# Antibody Fv design against the Agarivorans DUF4174 domain-containing protein

The target is a DUF4174 domain-containing protein from Agarivorans (residues unprefixed): MKQVIAAMLLSISGVAMSYPLDSDYWAHRSVLFFAPQQDHAVEQFLADEMRYRCQIQERDLVVVVMTPQQALGKTGPVASHGVSYLRDKYKVEDNKHIAVLIGKDGHEKHRWGATTNWQEVFEIIDAMPMRKQEMLNNTSVCSA

The starting Fv (heavy chain H:, light chain L:, each numbered sequentially): VH: DVQLKQSGPGLVQPSQSLSITCTVSGFSLTDYSVHWVRQSPGKGLEWLGVILADGDTDYNAAFISRLTISKDNSKSQVFFKMNSLQANDTGIYYCGRGHGSSVIRYWGQGTSVTVSS VL: DIQMTQTTSSLSASLGDRVTISCRASQDVDFFVNWYQQKPDGTVKLLIYYASNLQSGVPSRFSGSGSGTDYSLTISNLEQEDIATYFCQQRHSGTLTFGGGTKLEIK

Predicted starting complex, target first:
């Protein structure tokens, strides 16, 4: 019952603390879209994501769509964490549509429901200090 | 232009219910969320809850037992109902447009509510 | 919940002055601070979001700054229309909480 050298015990489990997806901090931002099943809201989200793909990519944004059973699509580096880990972390009920914006620092920045307003999401991202620095160093290649 | 117009009674008797309608224009309730905030002398500004674009709701835990937020997308109306009002519920009640949880960008004019003894 | 403290509840200044209103969070809020203006007639407007970003249509004499637990709103070149109460607001912990407000008057 004694985990002596407790100074080391926290390092074992705490050291595994990584970016919520299976990736490094500072590599990208993320939108996690949780849905109860692959429904109309998921199809709408995927269609809108395709429409705004350029603006999503220039913000280093990885988009992952998930049901309780699995991650969907090719943009989801979720394998090592698993869907249930992420749903627990963000307190997502199986019967809900919740979308979460995560910064490059791994912190949740914004949260919404089934309907995504990408203009609002981009305004929130573009308000962040690191994103402002990126925009000073790069010219947008997207229309408008 | 984005507008939120509020209606509802200004005087409520103790233990009665408060109902406020927030009528919106310049945007669709299917695209944005609507928050409710009140201002009272004792507690200042308090967030009460939100109805999301998809119709899901989230409430401040202090009010969840007596607060219901609903909407009619086709009429561009959001409905606020709070039961069992007491004197300390006197204040100004606001609706406001957001997207999700972070920022209330546009506010209604406010509804002054007095709970008389 | 994260508490937001505006220690100055009332402030008097002259037209043309530079005014700074302070807000302190009970813990680090990672720039999730918004500033709202409430006019005497009760109308409320967003001024600044995410600590330092000016809302569209807000005059450039308003600016926001800060980090960690300490944030401020600055009005350069104070005008008569700036008579109002100013509130900070945070959202870092998921529940929106507001500061107590700072009432600004022109002397």
């Amino acid at each position: 019952m004694k985990q002596v050298i407790a100074a080391m015990l926290l390092s074992i489990s705490g050291v595994a603390m990584s970016y919520p997806l299976d990736s490094d901090y500072w590599a990208h931002r993320s939108v996690l879209f949780f849905a109860p099943q692959q429904d109309h809201a998921v199809e709408q989200f995927l269609a809108d994501e395709m429409r705004y793909r350029c603006q999503i990519q220039e913000r280093d944004l990885v988009v992952v769509v998930m049901t309780p059973q699995q991650a969907l699509g090719k943009t989801g580096p979720v394998a090592s964490h698993g869907v249930s880990y992420l749903r627990d972390k963000y307190k997502v009920e199986d019967n809900k549509h919740i979308a979460v914006l995560i910064g490059k620092d791994g912190h949740e920045k914004h949260r919404w429901g089934a309907t995504t307003n990408w203009q609002e999401v981009f305004e929130i991202i573009d308000a962040m200090p690191m994103r402002k620095q990126e925009m000073l160093n790069n010219t947008s290649v997207c229309s408008a | 232009d984005v507008q939120l117009k509020q209606s509802g009674p200004g005087l409520v008797q103790p233990s009665q219910s408060l109902s406020i309608t927030c009528t919106v224009s310049g945007f669709s309730l299917t695209d944005y969320s609507v928050h409710w905030v009140r201002q009272s002398p004792g507690k200042g500004l308090e967030w009460l809850g939100v109805i999301l674009a998809d119709g899901d709701t989230d409430y401040n835990a202090a009010f969840i037992s007596r607060l219901t937020i609903s909407k009619d997308n086709s009429k561009s109306q959001v409905f606020f109902k709070m039961n069992s009002l007491q004197a300390n519920d006197t204040g100004i009640y606001y609706c406001g447009r957001g997207h999700g949880s972070s920022v209330i960008r546009y506010w209604g004019q406010g509804t002054s509510v007095t709970v008389s003894s | 919940d994260i508490q937001m403290t505006q220690t100055t509840s009332s402030l008097s200044a002259s037209l043309g002055d530079r005014v700074t209103i302070s807000c302190r969070a009970s813990q680090d809020v990672d720039f999730f601070v918004n500033w709202y203006q409430q006019k005497p007639d009760g109308t409320v407007k967003l001024l600044i979001y995410y600590a330092s970003n000016l809302q569209s249509g807000v005059p450039s004499r308003f600016s926001g700054s800060g980090s960690g637990t300490d944030y401020s709103l600055t009005i350069s070149n104070l005008e008569q229309e700036d008579i109002a109460t100013y509130f900070c607001q945070q959202r870092h912990s998921g529940t929106l909480t507001f500061g107590g407000g700072t009432k600004l008057e022109i002397k």

All structures and binding outcomes here are computed, not measured.

## Trial 1: L:F32L

L:Phe32 in CDR-L1, which rests against target Lys109, becomes leucine. Swap in L:F32L and the Fv ends up a stronger predicted binder.

The leucine keeps the Lys109 contact, and L:Tyr50 now reaches target Ile124. A smaller hydrophobic side chain may let the light chain settle closer. This variant becomes the running best.

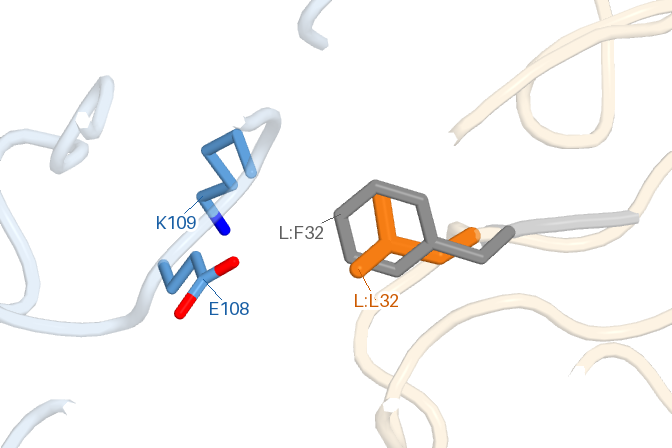
L:F32L beside target Glu108 and Lys109, with the old side chain gray, the new one orange and target residues blue. The close-ups each come from a single predicted structure, whose polar contacts are dashed; the discussion ignores those that don't recur across predictions.

## Trial 2: H:T57V + L:S52D

H:Thr57 in CDR-H2 grazes target Lys96, and L:Ser52 in CDR-L2 hydrogen-bonds to target Lys132. Put simply, with valine and aspartate in their places, the binder is predicted to stick about as before.

H:Val57 has no stable partner, while L:Asp52 forms a salt bridge with Lys132. H:His99 loses its backbone hydrogen bond to target His110, so gains and losses may cancel. Neither change is kept.

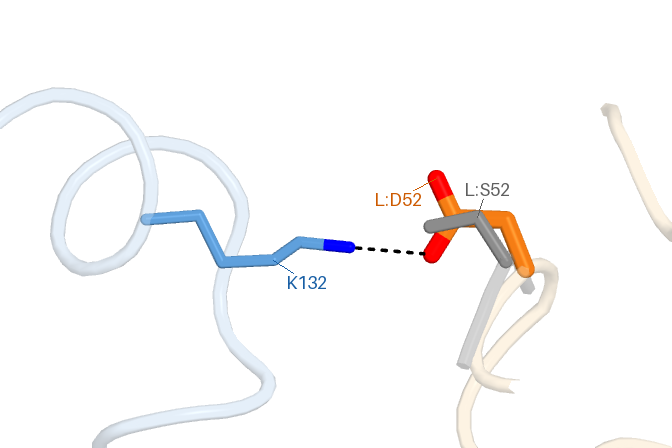
L:S52D beside target Lys132.

## Trial 3: H:S101R + L:L32F

H:Ser101 in CDR-H3, bonded backbone to backbone with target Arg111, becomes arginine. L:Leu32, against target Lys109, reverts to phenylalanine. Of the running best and this variant, the better predicted binder is the running best, by far.

L:Phe32 still meets Lys109, but H:Arg101 only brushes His110 and Arg111. H:Ser102 lets go of His110, and L:Arg91 loses its salt bridge to Glu108. Undoing trial 1 probably explains part of the drop, and a long cation beside Arg111 may add crowding and repulsion. Both changes are dropped.

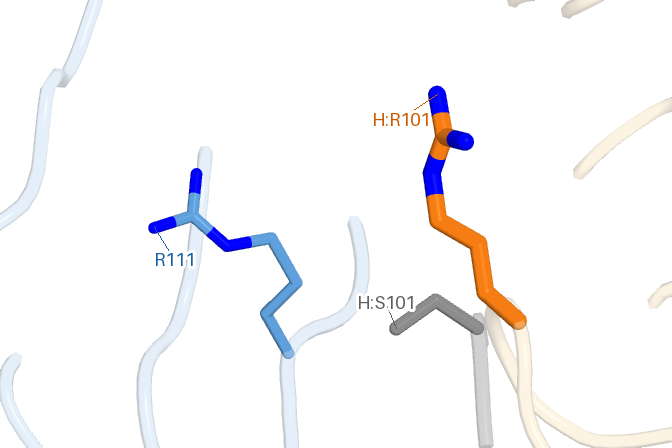
H:S101R beside target Arg111.

## Trial 4: H:H99L + L:F31Y

H:His99 in CDR-H3 hydrogen-bonds to target His110 and lies against Trp112, Asn117 and Glu120. L:Phe31 in CDR-L1 touches target Pro129. Binding-wise, the H:H99L + L:F31Y variant is predicted to be improved.

H:Leu99 sits on the target helix at Glu123 and Ile124. L:Tyr31 covers Met128 and Pro129 and hydrogen-bonds to Lys109. New backbone hydrogen bonds link H:Asp31 to Asn117, H:Gly100 to Glu120 and H:Ser101 to His110, while H:Ser101 loses its backbone pairing with Arg111 and H:Ser102 leaves His110.

Leucine plausibly suits the helix's nonpolar surface, and tyrosine adds a hydroxyl while keeping the ring, but their contributions cannot be separated. Both are carried forward.

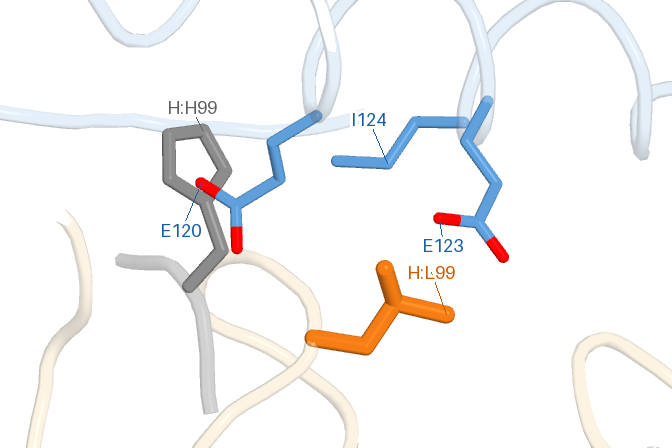
H:H99L with target Glu120, Glu123 and Ile124, the old binder overlaid on the new pose.

## Trial 5: H:L52F + L:D30G

H:Leu52 in CDR-H2 skims target Trp112 and Gly113. L:Asp30 in CDR-L1 touches and hydrogen-bonds to target His107 and pairs with Lys109, but lies near the like-charged Asp105. Calculations indicate that H:L52F + L:D30G is roughly neutral toward complex formation.

H:Phe52 makes only glancing contact with Arg111, and L:Gly30 bonds to Lys109 through its backbone. Relief from charge repulsion may offset the lost salt bridge. The running best stands.

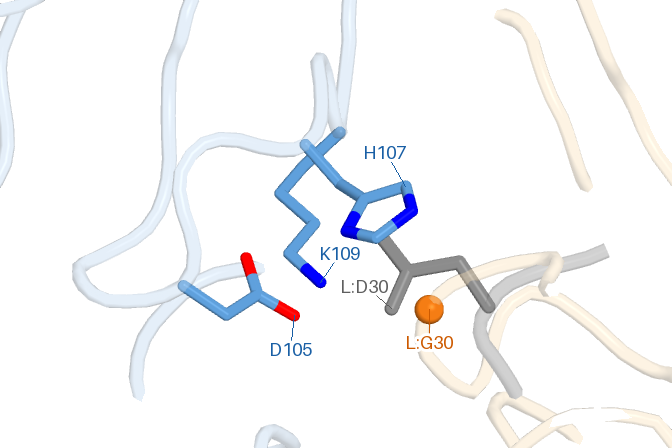
L:D30G with target Asp105, His107 and Lys109.

## Trial 6: L:S93P

L:Ser93 in CDR-L3, in faint contact with target Lys91, becomes proline. The binder with L:S93P roughly matches the running best in predicted binding.

The proline only grazes target Glu108 and Arg111, so the position seems too peripheral to matter much. The change is not kept.

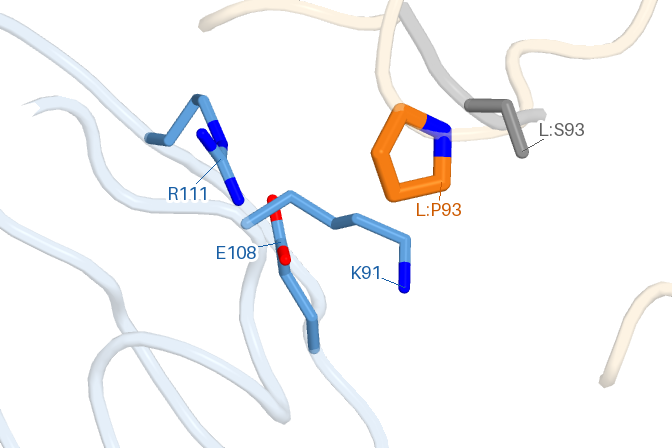
L:S93P with target Lys91, Glu108 and Arg111.

## Trial 7: H:D31W + L:S52D

H:Asp31 in CDR-H1 holds target Asn117 through a backbone hydrogen bond, and L:Ser52 at this stage hardly reaches target Lys132. Swap in tryptophan and aspartate, respectively, and the Fv ends up a stronger predicted binder.

H:Trp31 keeps the backbone bond and lays its side chain against Thr115 and Asn117, while L:Asp52 forms a salt bridge with Lys132. Added buried surface and charge pairing could both help; neither change is tested alone. Both join the running best.

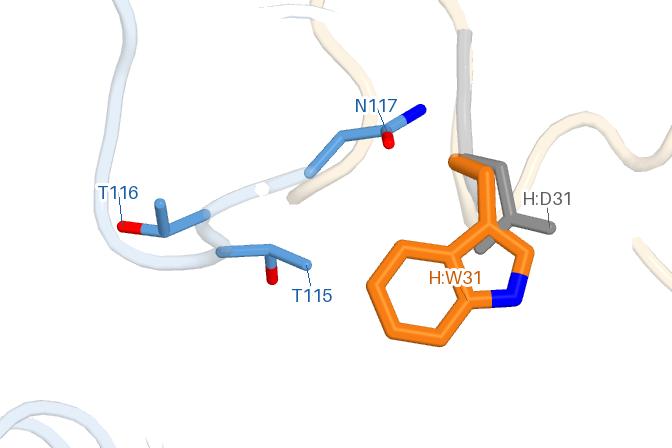
H:D31W with target Thr115, Thr116 and Asn117.

## Trial 8: H:L52G + H:D56G

In CDR-H2, H:Leu52 now leans on target Trp112, and H:Asp56 forms a salt bridge with target Lys96. Put simply, turning both into glycine leaves the predicted grip about the same.

Neither glycine makes a lasting contact, and H:Ser101 gains a hydrogen bond to target His110. The removed side chains appear dispensable, although the new bond may compensate. The running best is unchanged.

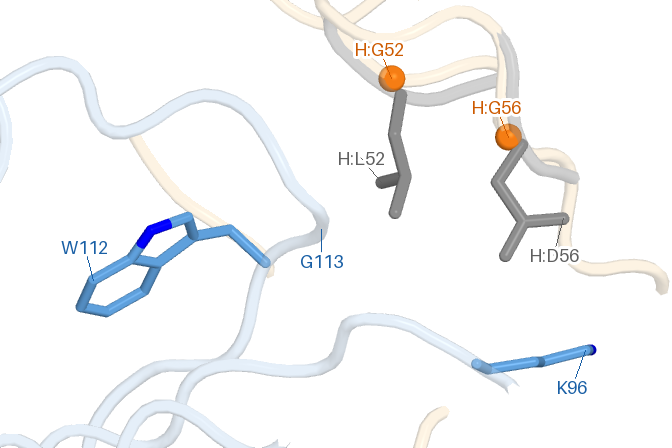
H:L52G + H:D56G with target Lys96, Trp112 and Gly113.

## Trial 9: H:L99V

H:Leu99, seated on target Glu123 and Ile124, becomes valine. Between this variant and the running best, the prediction strongly favors the running best.

The valine touches Glu120 instead. H:Leu52 comes off Trp112, H:Asp54 comes off Gly113, and H:Ser101 loses its backbone bond to His110. The shorter, beta-branched side chain probably cannot reach the same helical patch, unsettling neighboring loops. Leucine stays.

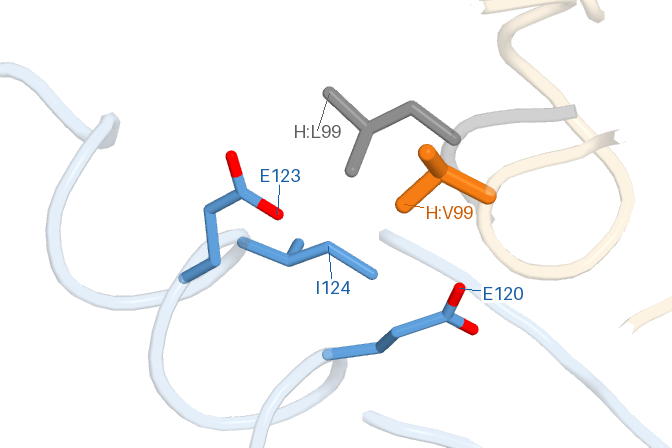
H:L99V with target Glu120, Glu123 and Ile124.

## Trial 10: H:Y32R + L:L32N

H:Tyr32 in CDR-H1 lightly contacts target Asn117 and Glu120, and L:Leu32 lies against target Lys109. Binding-wise, the H:Y32R + L:L32N variant is predicted to be severely impaired.

The variant cannot be placed reliably on the target, so contacts offer no explanation. Asparagine may suit the lysine's hydrocarbon stem poorly, or the tyrosine ring may support the heavy-chain loops. Neither change is kept.

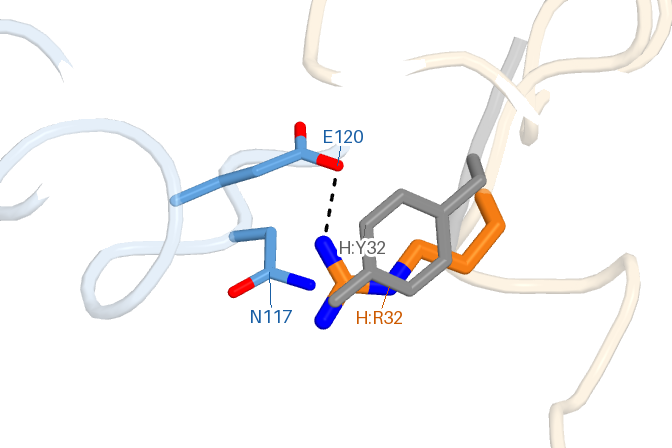
H:Y32R with target Asn117 and Glu120.

## Trial 11: L:D52E + L:N53V

In CDR-L2, L:Asp52 pairs with target Lys132. L:Asn53 rests on target Ala127 and hydrogen-bonds to its backbone and to Lys132. Calculations indicate that L:D52E + L:N53V disfavors complex formation.

L:Glu52 preserves the salt bridge, and L:Tyr31 gains packing against Lys109, but L:Val53 scarcely meets Ala127 or Lys132. Losing the amide's hydrogen bonds is a plausible cause, though the changes are not tested separately. Both are dropped.

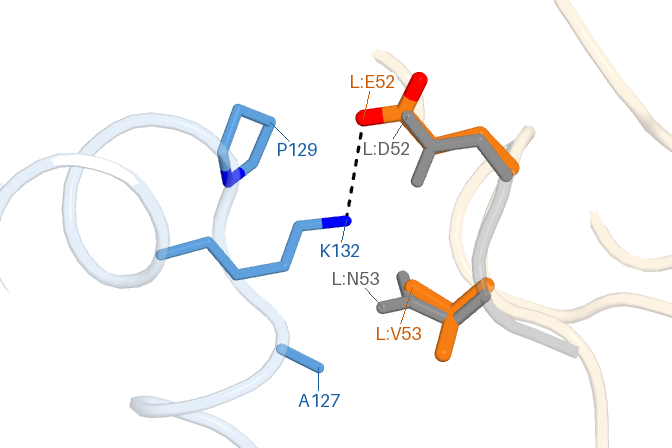
L:D52E + L:N53V with target Ala127, Pro129 and Lys132.

## Trial 12: H:S101K + L:D52S

H:Ser101 bonds through its backbone to target His110, and also touches Arg111 and hydrogen-bonds to that residue's backbone. L:Asp52 pairs with target Lys132. The binder with H:S101K + L:D52S is predicted to underperform the running best by a wide margin.

H:Lys101 touches Arg111 without those hydrogen bonds, and L:Ser52 only grazes Lys132. H:Leu99 slides from Glu123 toward Glu120, and CDR-H2 trades packing at Trp112 and Gly113 for Thr115. As in trial 3, a long cation may fit badly beside Arg111, but the lost salt bridge could also contribute. The running best stands.

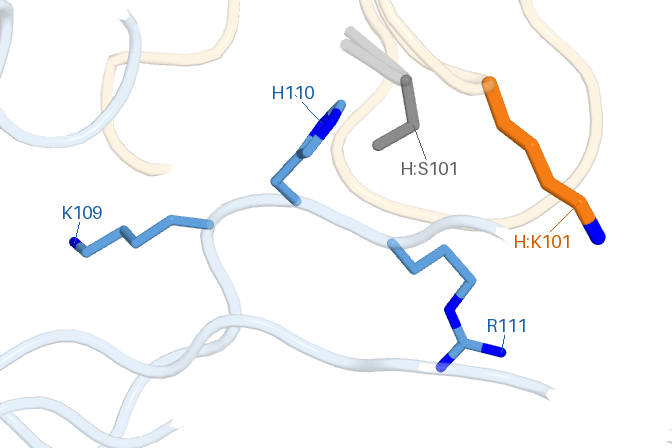
H:S101K with target Lys109, His110 and Arg111.

## Trial 13: H:L99V + L:Y49D

H:Leu99 contacts target Glu123 and Ile124, while the framework residue L:Tyr49 covers target Ala127. Of the running best and the H:L99V + L:Y49D variant, the running best is expected to bind far better.

No dependable model of the complex emerges. The valine alone carries a large predicted cost in trial 9, so the effect of putting a charge beside nonpolar Ala127 remains unclear. Neither change is kept.

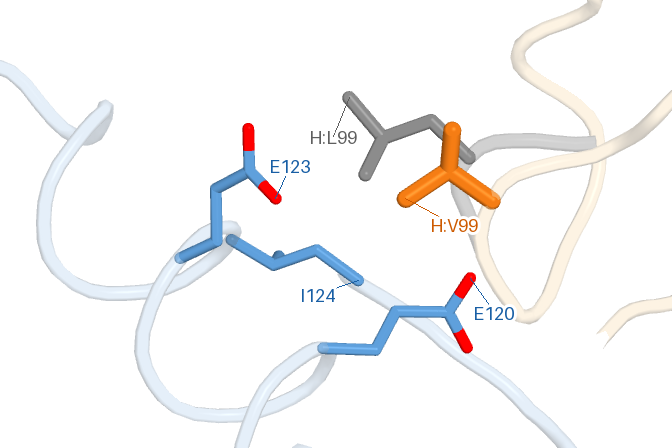
H:L99V with target Glu120, Glu123 and Ile124, the variant overlaid on the earlier design's pose.

## Trial 14: L:Y50L

L:Tyr50 in CDR-L2, lying across target Ile124 and Ala127, becomes leucine. Binding-wise, the variant is predicted to be essentially unchanged.

The leucine retains only Ile124. H:Leu52 leaves Trp112, and L:Tyr31 loses its hydrogen bond to Lys109. Nonpolar contact with the helix seems sufficient here, even without a ring. The running best keeps tyrosine.

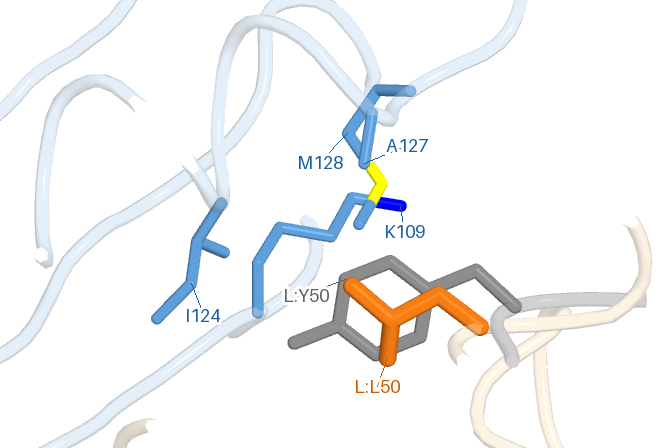
L:Y50L with target Lys109, Ile124, Ala127 and Met128.

## Trial 15: H:D56Y

H:Asp56, the salt-bridge partner of target Lys96, becomes tyrosine. Calculations indicate that this change strongly disfavors complex formation.

The tyrosine presses against target Lys96 and Ile98, while H:Leu99 shifts from Glu123 toward Glu120. Trial 8 removes the same salt bridge with little predicted effect, so the likelier problem is a bulky ring nudging the heavy chain out of position. Aspartate stays.

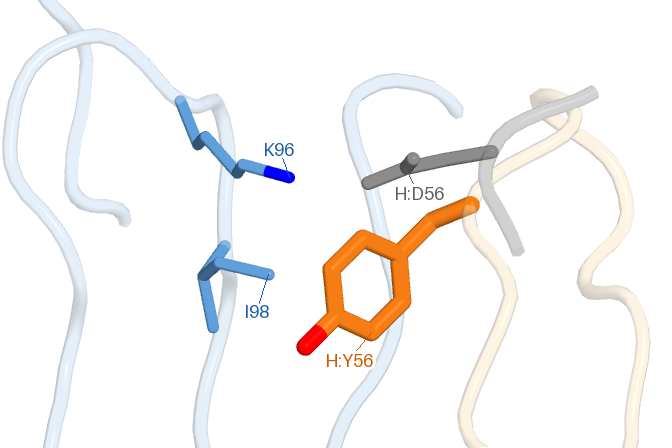
H:D56Y with target Lys96 and Ile98.

## Trial 16: H:G100L + L:Y50V

H:Gly100 in CDR-H3 makes a backbone hydrogen bond to target Glu120, and L:Tyr50 spans target Ile124 and Ala127. The binder with H:G100L + L:Y50V is predicted to roughly match the running best.

H:Leu100 keeps that bond and nestles among His110, Trp112, Glu120, Val121 and Ile124, while L:Val50 meets Ala127 and Met128. H:Ala53 reaches Thr115, H:Leu99 reaches Glu120, and H:Ser102 bonds to His110. However, hydrogen bonds from H:Ser101 to His110, L:Asp30 to His107 and L:Tyr31 to Lys109 disappear, perhaps cancelling the extra packing. Neither change is kept.

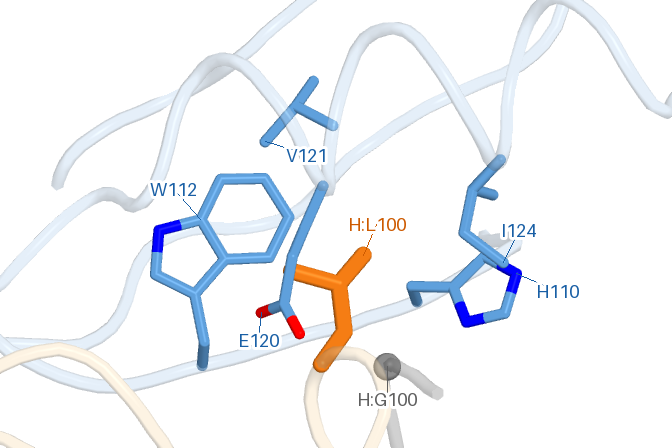
H:G100L with target His110, Trp112, Glu120, Val121 and Ile124.

## H:D31W + H:H99L + L:F31Y + L:F32L + L:S52D

The overall best design combines the changes of trials 1, 4 and 7. It is predicted to bind far better than the starting Fv, and its interface is modelled with confidence.

Its sequence: VH: DVQLKQSGPGLVQPSQSLSITCTVSGFSLTWYSVHWVRQSPGKGLEWLGVILADGDTDYNAAFISRLTISKDNSKSQVFFKMNSLQANDTGIYYCGRGLGSSVIRYWGQGTSVTVSS VL: DIQMTQTTSSLSASLGDRVTISCRASQDVDYLVNWYQQKPDGTVKLLIYYADNLQSGVPSRFSGSGSGTDYSLTISNLEQEDIATYFCQQRHSGTLTFGGGTKLEIK

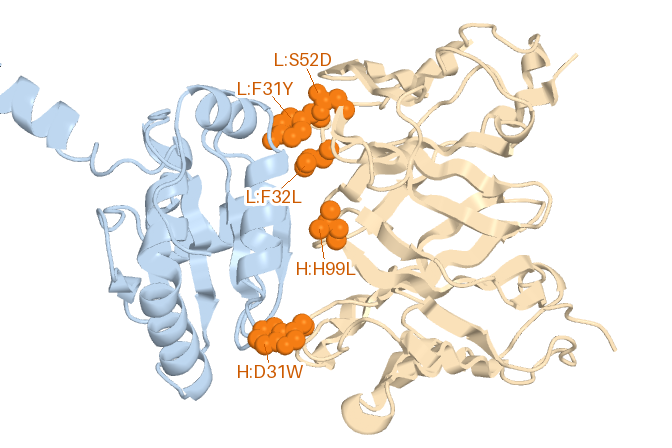
The whole final complex, with the target pale blue, the binder pale orange and side chains that differ from the start as orange spheres.

## What this target wants from a binder

The predictions favor nonpolar coverage of the target surface from Glu123 to Pro129. Leucine at H:99, against Glu123 and Ile124, is the clearest preference. L:Tyr49, L:Tyr50 and L:Tyr31 extend that coverage, and L:50 also tolerates an aliphatic side chain. Beside target Lys109, leucine is preferred to phenylalanine at L:32.

Paired changes give less direct support for a broad aromatic at H:31 over target Thr115 and Asn117, an acid at L:52 facing Lys132, asparagine at L:53 bonding to Ala127 and Lys132, and a small polar serine at H:101 along His110 and Arg111.

The predictions argue against valine at H:99 and bulky tyrosine at H:56. Long cations at H:101 are also suspect, as is arginine at H:32 combined with asparagine at L:32. H:52, L:30 and L:93 appear more forgiving. Extra contacts alone do not ensure better predicted binding, so the favored additions are those that leave H:Leu99 seated on the helix and the surrounding hydrogen bonds intact.